# Mutating a minibinder against a rubrerythrin-domain protein

Our target is the rubrerythrin diiron-binding domain-containing protein from Alkalibaculum sporogenes.

Target sequence: MNGGIFLNFNESTTCNNNYLPKLILDLEEYIQSELQDSAFYEELSAIAPTGISSELLLEFSDDEKIHAESLQTIYSKLKGRSYTPKPLLPVQINDFTQALIQRIEVETRDYKKYGKHYLDAPTNDLQDLFFSIRDIEAQHAMRIPILLEDLRDRVK

Starting binder: RRKRFTREEVIRRAARIAARIDPENGDEFAKAIRIVLSGDYYSLSASEKKQVRENADRLFDAMEDYYVKR

In silico complex, binder last:
């Protein structure tokens, strides 16, 4: 029973009734995914071919950690306790360029996912959170092709 | 942490990438992604914000087709 927040959402009769219960479940998945993405970018940075690419990918790793922390803050407020992450899957990267290319799909997917939460969120606090995360995901999604171009241009 | 590729540089490079991956729609994509990456929505109507969102989504779909699914 959710005695801590007493589920009385009178102000928003359609979105609040469906959105918040589903969000709690989704946040567990999102926190876990952001931590896994952070670990992925940390490993990708370790094998990056240039100092600039390594520093950029470490920035991405830090950004994903910050997202996980922000999502945990909301989860704790809604659930009444913190999500305990599962152990992360080992990161294995066979090819730097192919792994980096695959991250375009991941970042684009996350941009759209958090963008939809921004549009659907019932409160200003949730809207601001998801807009901010979505903004960073858009930056990541666009910076990967730029990095790929710079790495290809080094060969030329 | 030091930042790589300033927001201004990313915006400029994104416009060039948009034009390369989809020359027919590149100008529309460049306008939308500039707003998304700058975060400068203050002067936009709800209809304009919707158009920006739709065109940015289209650009990201085109990027997946160009880079990932080739």
């Amino acid at each position: 029973m959710n005695g801590g927040i007493f589920l009385n959402f009178n102000e928003s009769t359609t979105c609040n009734n469906n959105y918040l219960p589903k969000l709690i479940l989704d946040l567990e998945e999102y926190i876990q995914s952001e931590l896994q993405d952070s670990a992925f970018y940390e490993e990708l940075s370790a094998i990056a071919p240039t100092g600039i690419s390594s520093e950029l990918l470490l920035e991405f790793s830090d950004d994903e950690k910050i997202h996980a922390e922000s999502l945990q803050t909301i989860y704790s407020k809604l659930k009444g306790r913190s999500y305990t992450p599962k152990p992360l899957l080992p990161v294995q990267i066979n090819d730097f360029t192919q792994a980096l290319i695959q991250r375009i799909e991941v970042e684009t997917r996350d941009y759209k996912k958090y963008g939809k939460h921004y549009l659907d969120a019932p409160t200003n606090d949730l809207q601001d959170l998801f807009f901010s995360i979505r903004d960073i995901e858009a930056q990541h999604a666009m910076r990967i092709p730029i990095l790929l171009e710079d790495l290809r241009d080094r060969v030329k | 942490r030091r930042k790589r590729f300033t927001r201004e540089e990313v915006i400029r490079r994104a416009a060039r990438i948009a034009a390369r991956i989809d020359p027919e729609n590149g100008d529309e994509f460049a306008k939308a992604i500039r707003i998304v990456l700058s975060g400068d929505y203050y002067s936009l109507s709800a209809s304009e914000k919707k158009q920006v969102r739709e065109n940015a989504d289209r650009l990201f779909d085109a990027m997946e087709d160009y880079y990932v699914k080739r």

All the structures and binding changes we discuss are computed predictions, not laboratory measurements.

## The binder's third helix and its neighbors

We begin with T6I/M63L/E64F, and predicted affinity falls sharply. In the binder's third helix, Leu63 keeps methionine's contact with target Met142 but loses Pro145, while Phe64 trades target Thr108 for Ile104. Binder Leu37 also loses its backbone hydrogen bond to target Gln139, so the cost may be spread around.

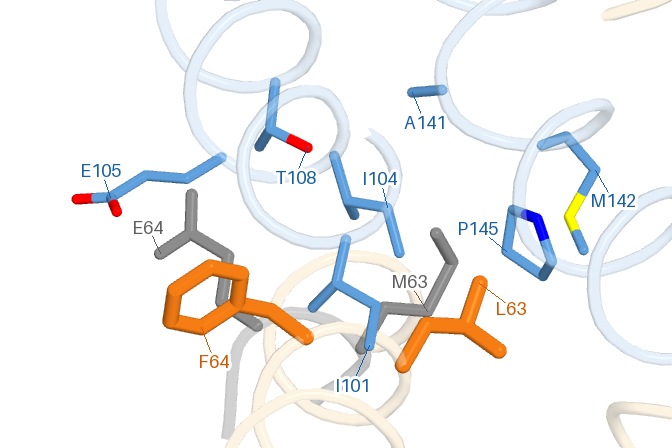
E64F and M63L, with old side chains gray and new ones orange, near target Ile104, Met142 and Pro145 in blue. These views use one predicted model apiece and draw its polar contacts as dashes; the text follows the consensus of the predictions, so the two can differ.

Back on the starting design, R7E/M63K/Y67W ranks far lower. No reliable pose emerges, so we can only infer why. One possibility is that Lys63 puts a charge where methionine lay against the target's nonpolar Met142 and Pro145.

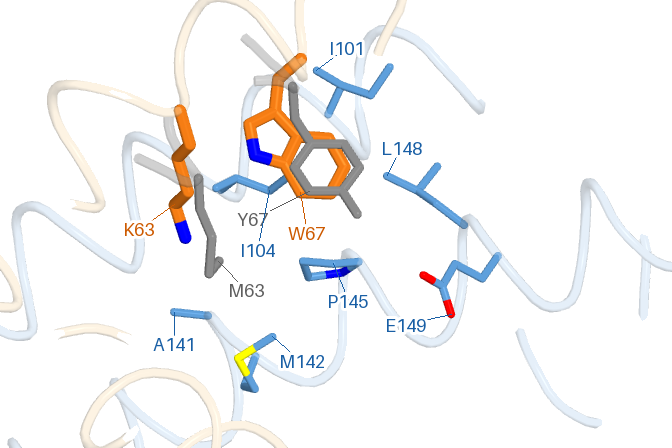
Y67W and M63K, laid onto the earlier pose, beside target Ile104, Met142 and Pro145.

R7A/L37R/L59I/F60H is predicted to destabilize the complex severely, leaving its geometry uncertain. In the baseline, our best design so far, binder Phe60 sits among target Thr108, Tyr111, Ala138 and Ala141. A polar histidine may suit that largely nonpolar patch poorly.

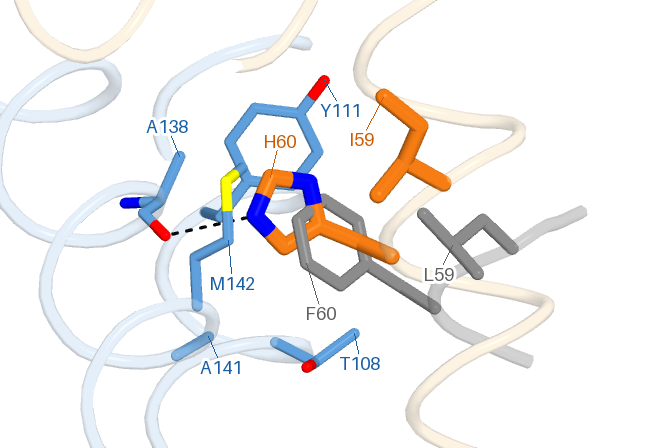
F60H and L59I with target Thr108, Tyr111, Ala138 and Met142.

With R2Y/I17N/F60M/Y67R, predicted affinity again drops steeply, and there is no trustworthy pose. Besides replacing the ring at binder position 60, this mutant turns Ile17 and Tyr67, both resting on target Pro145, into strongly polar residues.

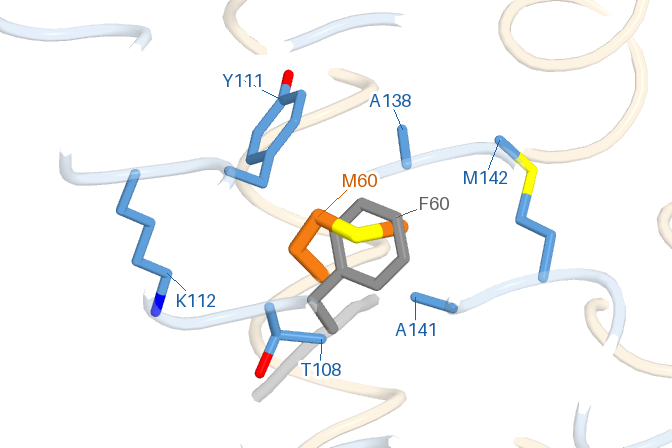
F60M among target Thr108, Tyr111, Ala138 and Ala141.

Next comes K3T/R53D/M63F, which ranks higher. Lys3 had no steady partner, whereas Thr3 hydrogen-bonds to target Arg143. Position 53 reverses charge, exchanging contact with target Leu119 for a salt bridge to target Arg134. Phe63 covers target Met142 and Pro145, as methionine did. We cannot divide the credit, and all three mutations enter the baseline.

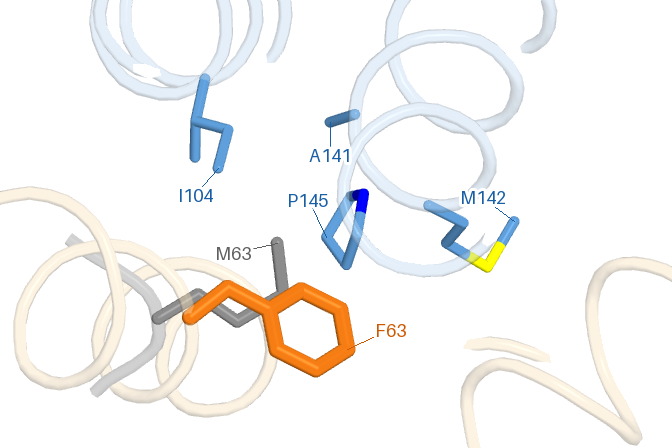
M63F beside target Met142 and Pro145.

## Around target Asp135 and Glu105

T3K/R20E/L37F/Y42F is expected to hurt badly. Lys3 gives up the hydrogen bond to target Arg143, and Phe42 lacks the hydroxyl for tyrosine's bond to target Asp128. Reversing binder Arg20's charge removes its salt bridge to target Glu149. Phe37 stays on target Asp135 and adds Met142, apparently too little compensation.

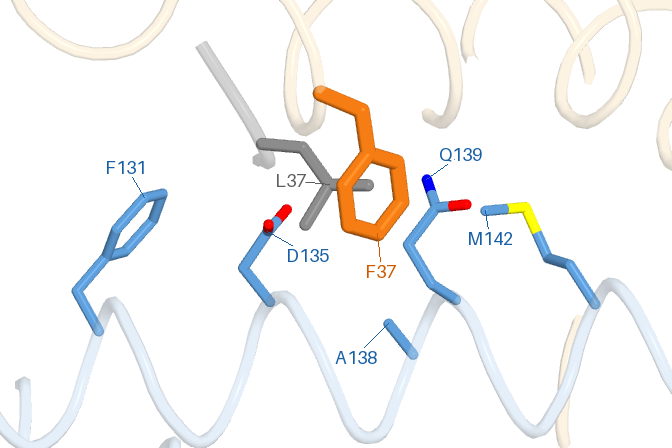
L37F near target Asp135, Ala138 and Met142.

R2K/E64V/K69Y leaves predicted affinity about where it was. Val64 removes a negative charge beside target Glu105, and Tyr69 gains a hydrogen bond to that glutamate. Both look attractive, so the contacts don't explain the tie. We keep the baseline.

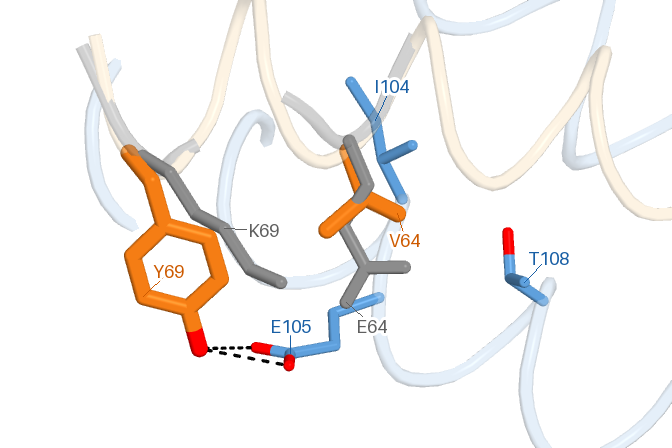
E64V and K69Y with target Ile104, Glu105 and Thr108.

What about D61V/F63V/E64M/Y67N? It ranks about level, and the baseline stands. In a shifted pose, Val61 loses the salt bridge to target Lys112, and Asn67 leaves target Pro145 while hydrogen-bonding to Arg152. Binder Met64 reaches target Ile101 and Ile104, so gains and losses may cancel.

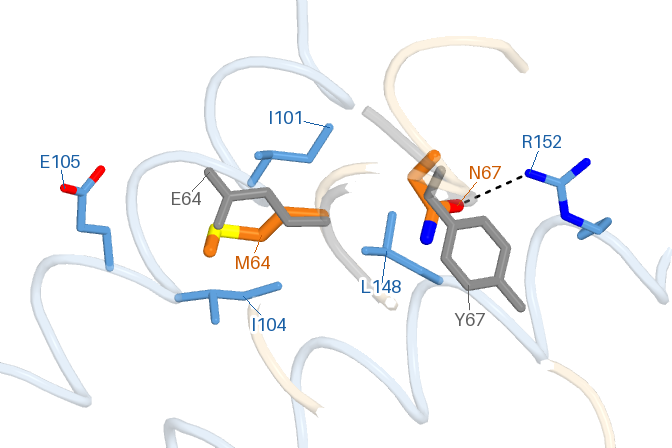
Y67N and E64M near target Ile101, Ile104 and Arg152, with the old binder laid onto the new pose.

## The surface around target Tyr111 and Phe131

For I17L/D53E/D57R/F60R, predicted affinity plunges, and the binder cannot be placed with confidence. Arg60 would bring charge into phenylalanine's nonpolar seat, and Arg57 would put a positive group near target Lys112. Either could plausibly contribute.

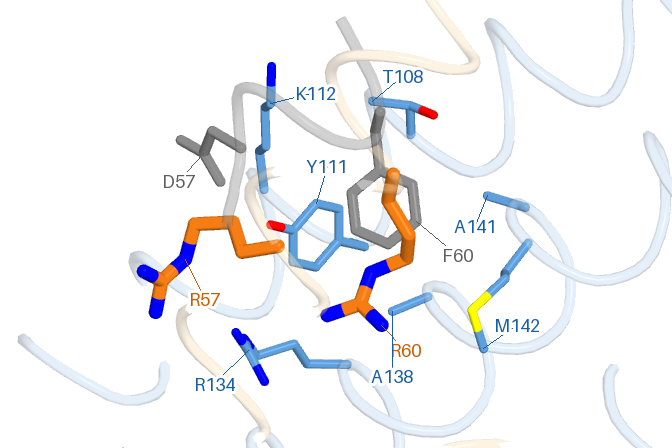
F60R and D57R with target Tyr111, Lys112 and Ala138.

F5L/I35V/Y41M/A56T is predicted to stabilize the complex. Where Ala56 only grazed target Tyr111, the larger Thr56 rests on both Tyr111 and Met142. The pose shifts: binder residue 5 moves from target Ile146 to Ile52, and binder Val36 gains a backbone hydrogen bond to target Gln139. Met41 keeps target Phe131 but loses tyrosine's bond to Arg134, while Val35 has no steady target partner. A snugger central fit may be the reason, though no mutation is isolated. This becomes our baseline.

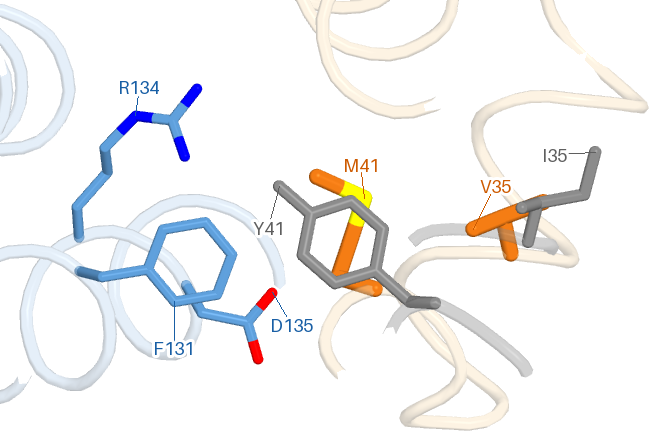
Y41M and I35V with target Phe131, Arg134 and Asp135, the old binder laid onto the new pose.

From there, T3V/I33V/L59F/F60L ranks lower. Binder positions 33 and 59 still touch target Met142. Leu60, however, retains only target Tyr111 from the patch that phenylalanine covered, suggesting that size and shape matter here along with hydrophobicity.

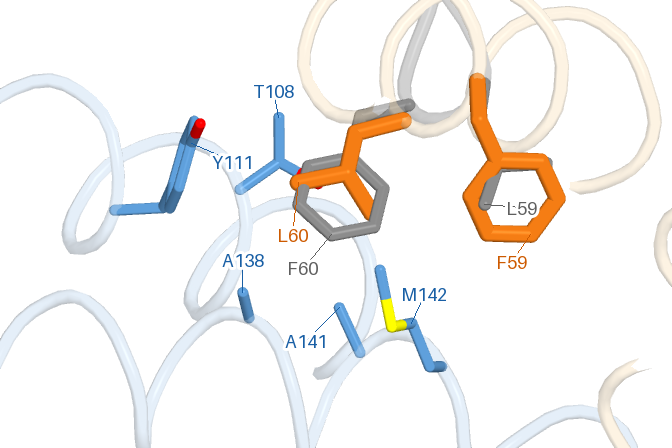
F60L and L59F beside target Tyr111, Ala138 and Met142.

D53Y/D57E/Y67I makes little predicted difference and is not carried forward. Tyr53 swaps the salt bridge for packing against target Tyr118, Phe131 and Arg134. Glu57 loses a hydrogen bond to target Tyr111, and Ile67 keeps only target Pro145. New salt bridges from binder Arg13 and Arg16 may compensate.

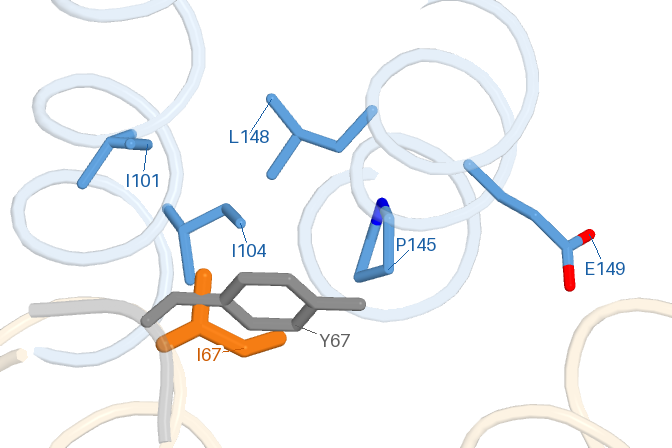
Y67I near target Ile104, Pro145 and Glu149.

## Along the target helix from Arg134 to Arg152

R4Q/V36R/L37S is expected to hurt. Gln4 loses the salt bridge to target Glu55, and little Ser37 surrenders leucine's packing against target Gln139, Met142 and Arg143. Arg36 pairs with target Asp135, but it also approaches the target's positive Arg134, which may offset that gain.

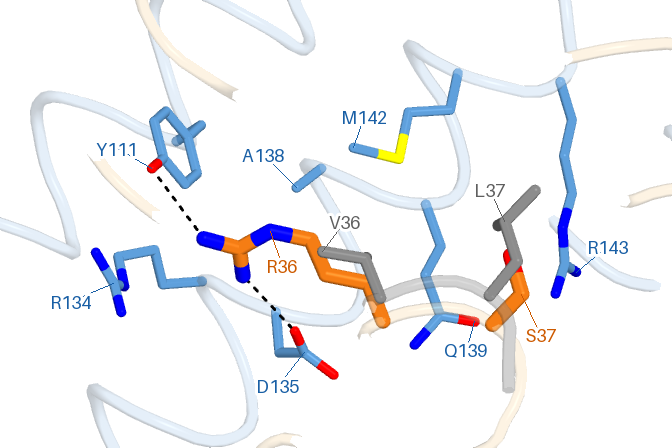
V36R and L37S with target Arg134, Asp135, Gln139 and Met142.

L5F/A14F/Y67H ranks far below the baseline. In the first helix, Ala14 scarcely reached the target, whereas Phe14 presses on target Met142, Pro145 and Ile146. That bulk may drive the accompanying shift in pose, in which binder Val36 loses its bond to target Gln139 and His67 lacks tyrosine's contacts with target Ile104 and Pro145.

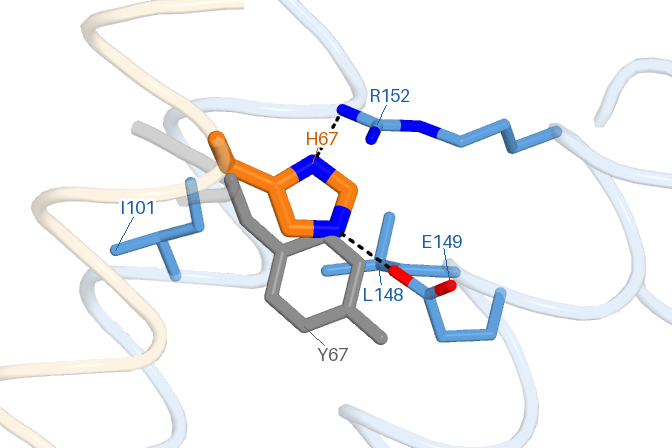
Y67H near target Leu148, Glu149 and Arg152, with the old binder laid onto the new pose.

With R4W/D57S/F60A, predicted affinity falls a long way. Ala60 reaches only target Thr108, probably leaving the ring's space unfilled. The salt bridge from position 4 to target Glu55 and the hydrogen bond from position 57 to target Tyr111 disappear too.

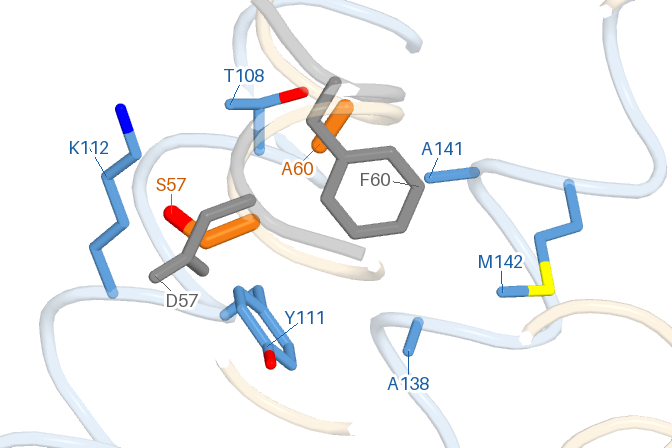
F60A and D57S beside target Thr108, Tyr111 and Lys112.

Y42M/F60K/E64L is predicted to destabilize the complex strongly. Lys60 lies along target Thr108, Ala138 and Ala141 but misses Tyr111 and Met142, so a slender, charged chain seems a poor substitute for the ring. Leu64 gains target Ile104, while binder Tyr67 loses it.

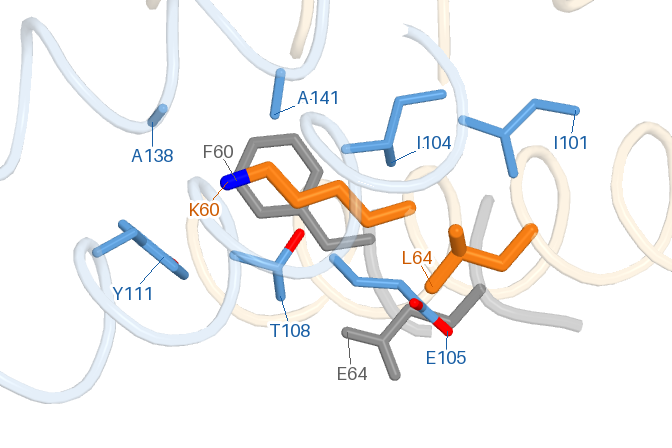
F60K and E64L among target Ile104, Thr108, Tyr111 and Ala138.

R20K/D61P/F63G ranks much lower, with no dependable pose. In the baseline, binder Arg20 pairs with target Glu149, Asp61 pairs with target Lys112, and Phe63 covers target Pro145. Lysine preserves the charge, but proline and glycine both disfavor helices and may disrupt the third helix itself.

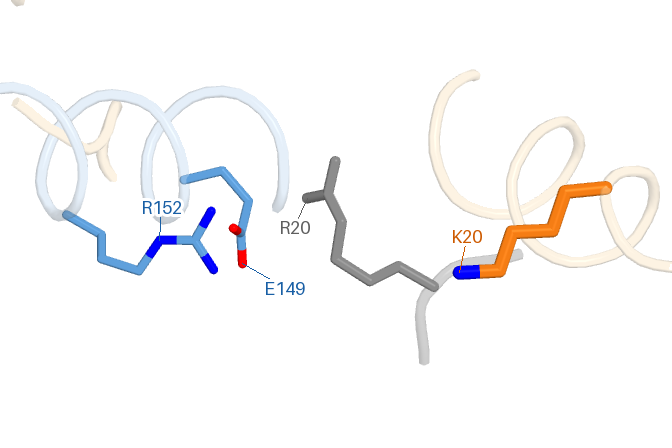
R20K, laid onto the earlier pose, beside target Glu149 and Arg152.

## What this target asks of a binder

Our best design combines K3T/R53D/M63F with F5L/I35V/Y41M/A56T. It ranks far above the start, and its interface is confidently predicted.

Final binder: RRTRLTREEVIRRAARIAARIDPENGDEFAKAIRVVLSGDMYSLSASEKKQVDENTDRLFDAFEDYYVKR

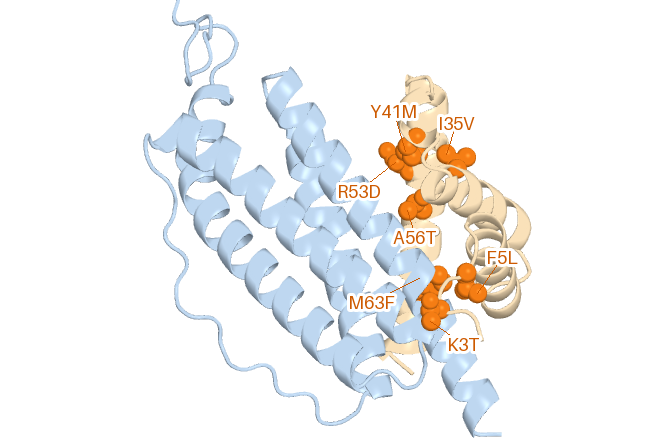
The whole complex, with the target pale blue, the binder pale orange and side chains that differ from the start as orange spheres.

The predictions favor phenylalanine at binder position 60, spanning target Thr108, Tyr111, Ala138, Ala141 and Met142. Every mutant replacing it ranks lower, though each carries other mutations too. Around it, they favor nonpolar cover: binder Ile17 and Phe63 on target Pro145, and binder Ile33, Val36 and Leu37 on target Met142, joined by the compact Thr56.

Farther out, the favored design matches charges, pairing binder Arg4, Arg20, Asp53 and Asp61 with target Glu55, Glu149, Arg134 and Lys112, respectively. Binder positions 53, 61, 64 and 67 look more forgiving, since each changes in some combination without a predicted cost.

The predictions argue against shrinking or charging position 60, replacing Leu37, and putting proline or glycine in the third helix. And whenever a mutation adds a contact, check what the rest of the interface gives up.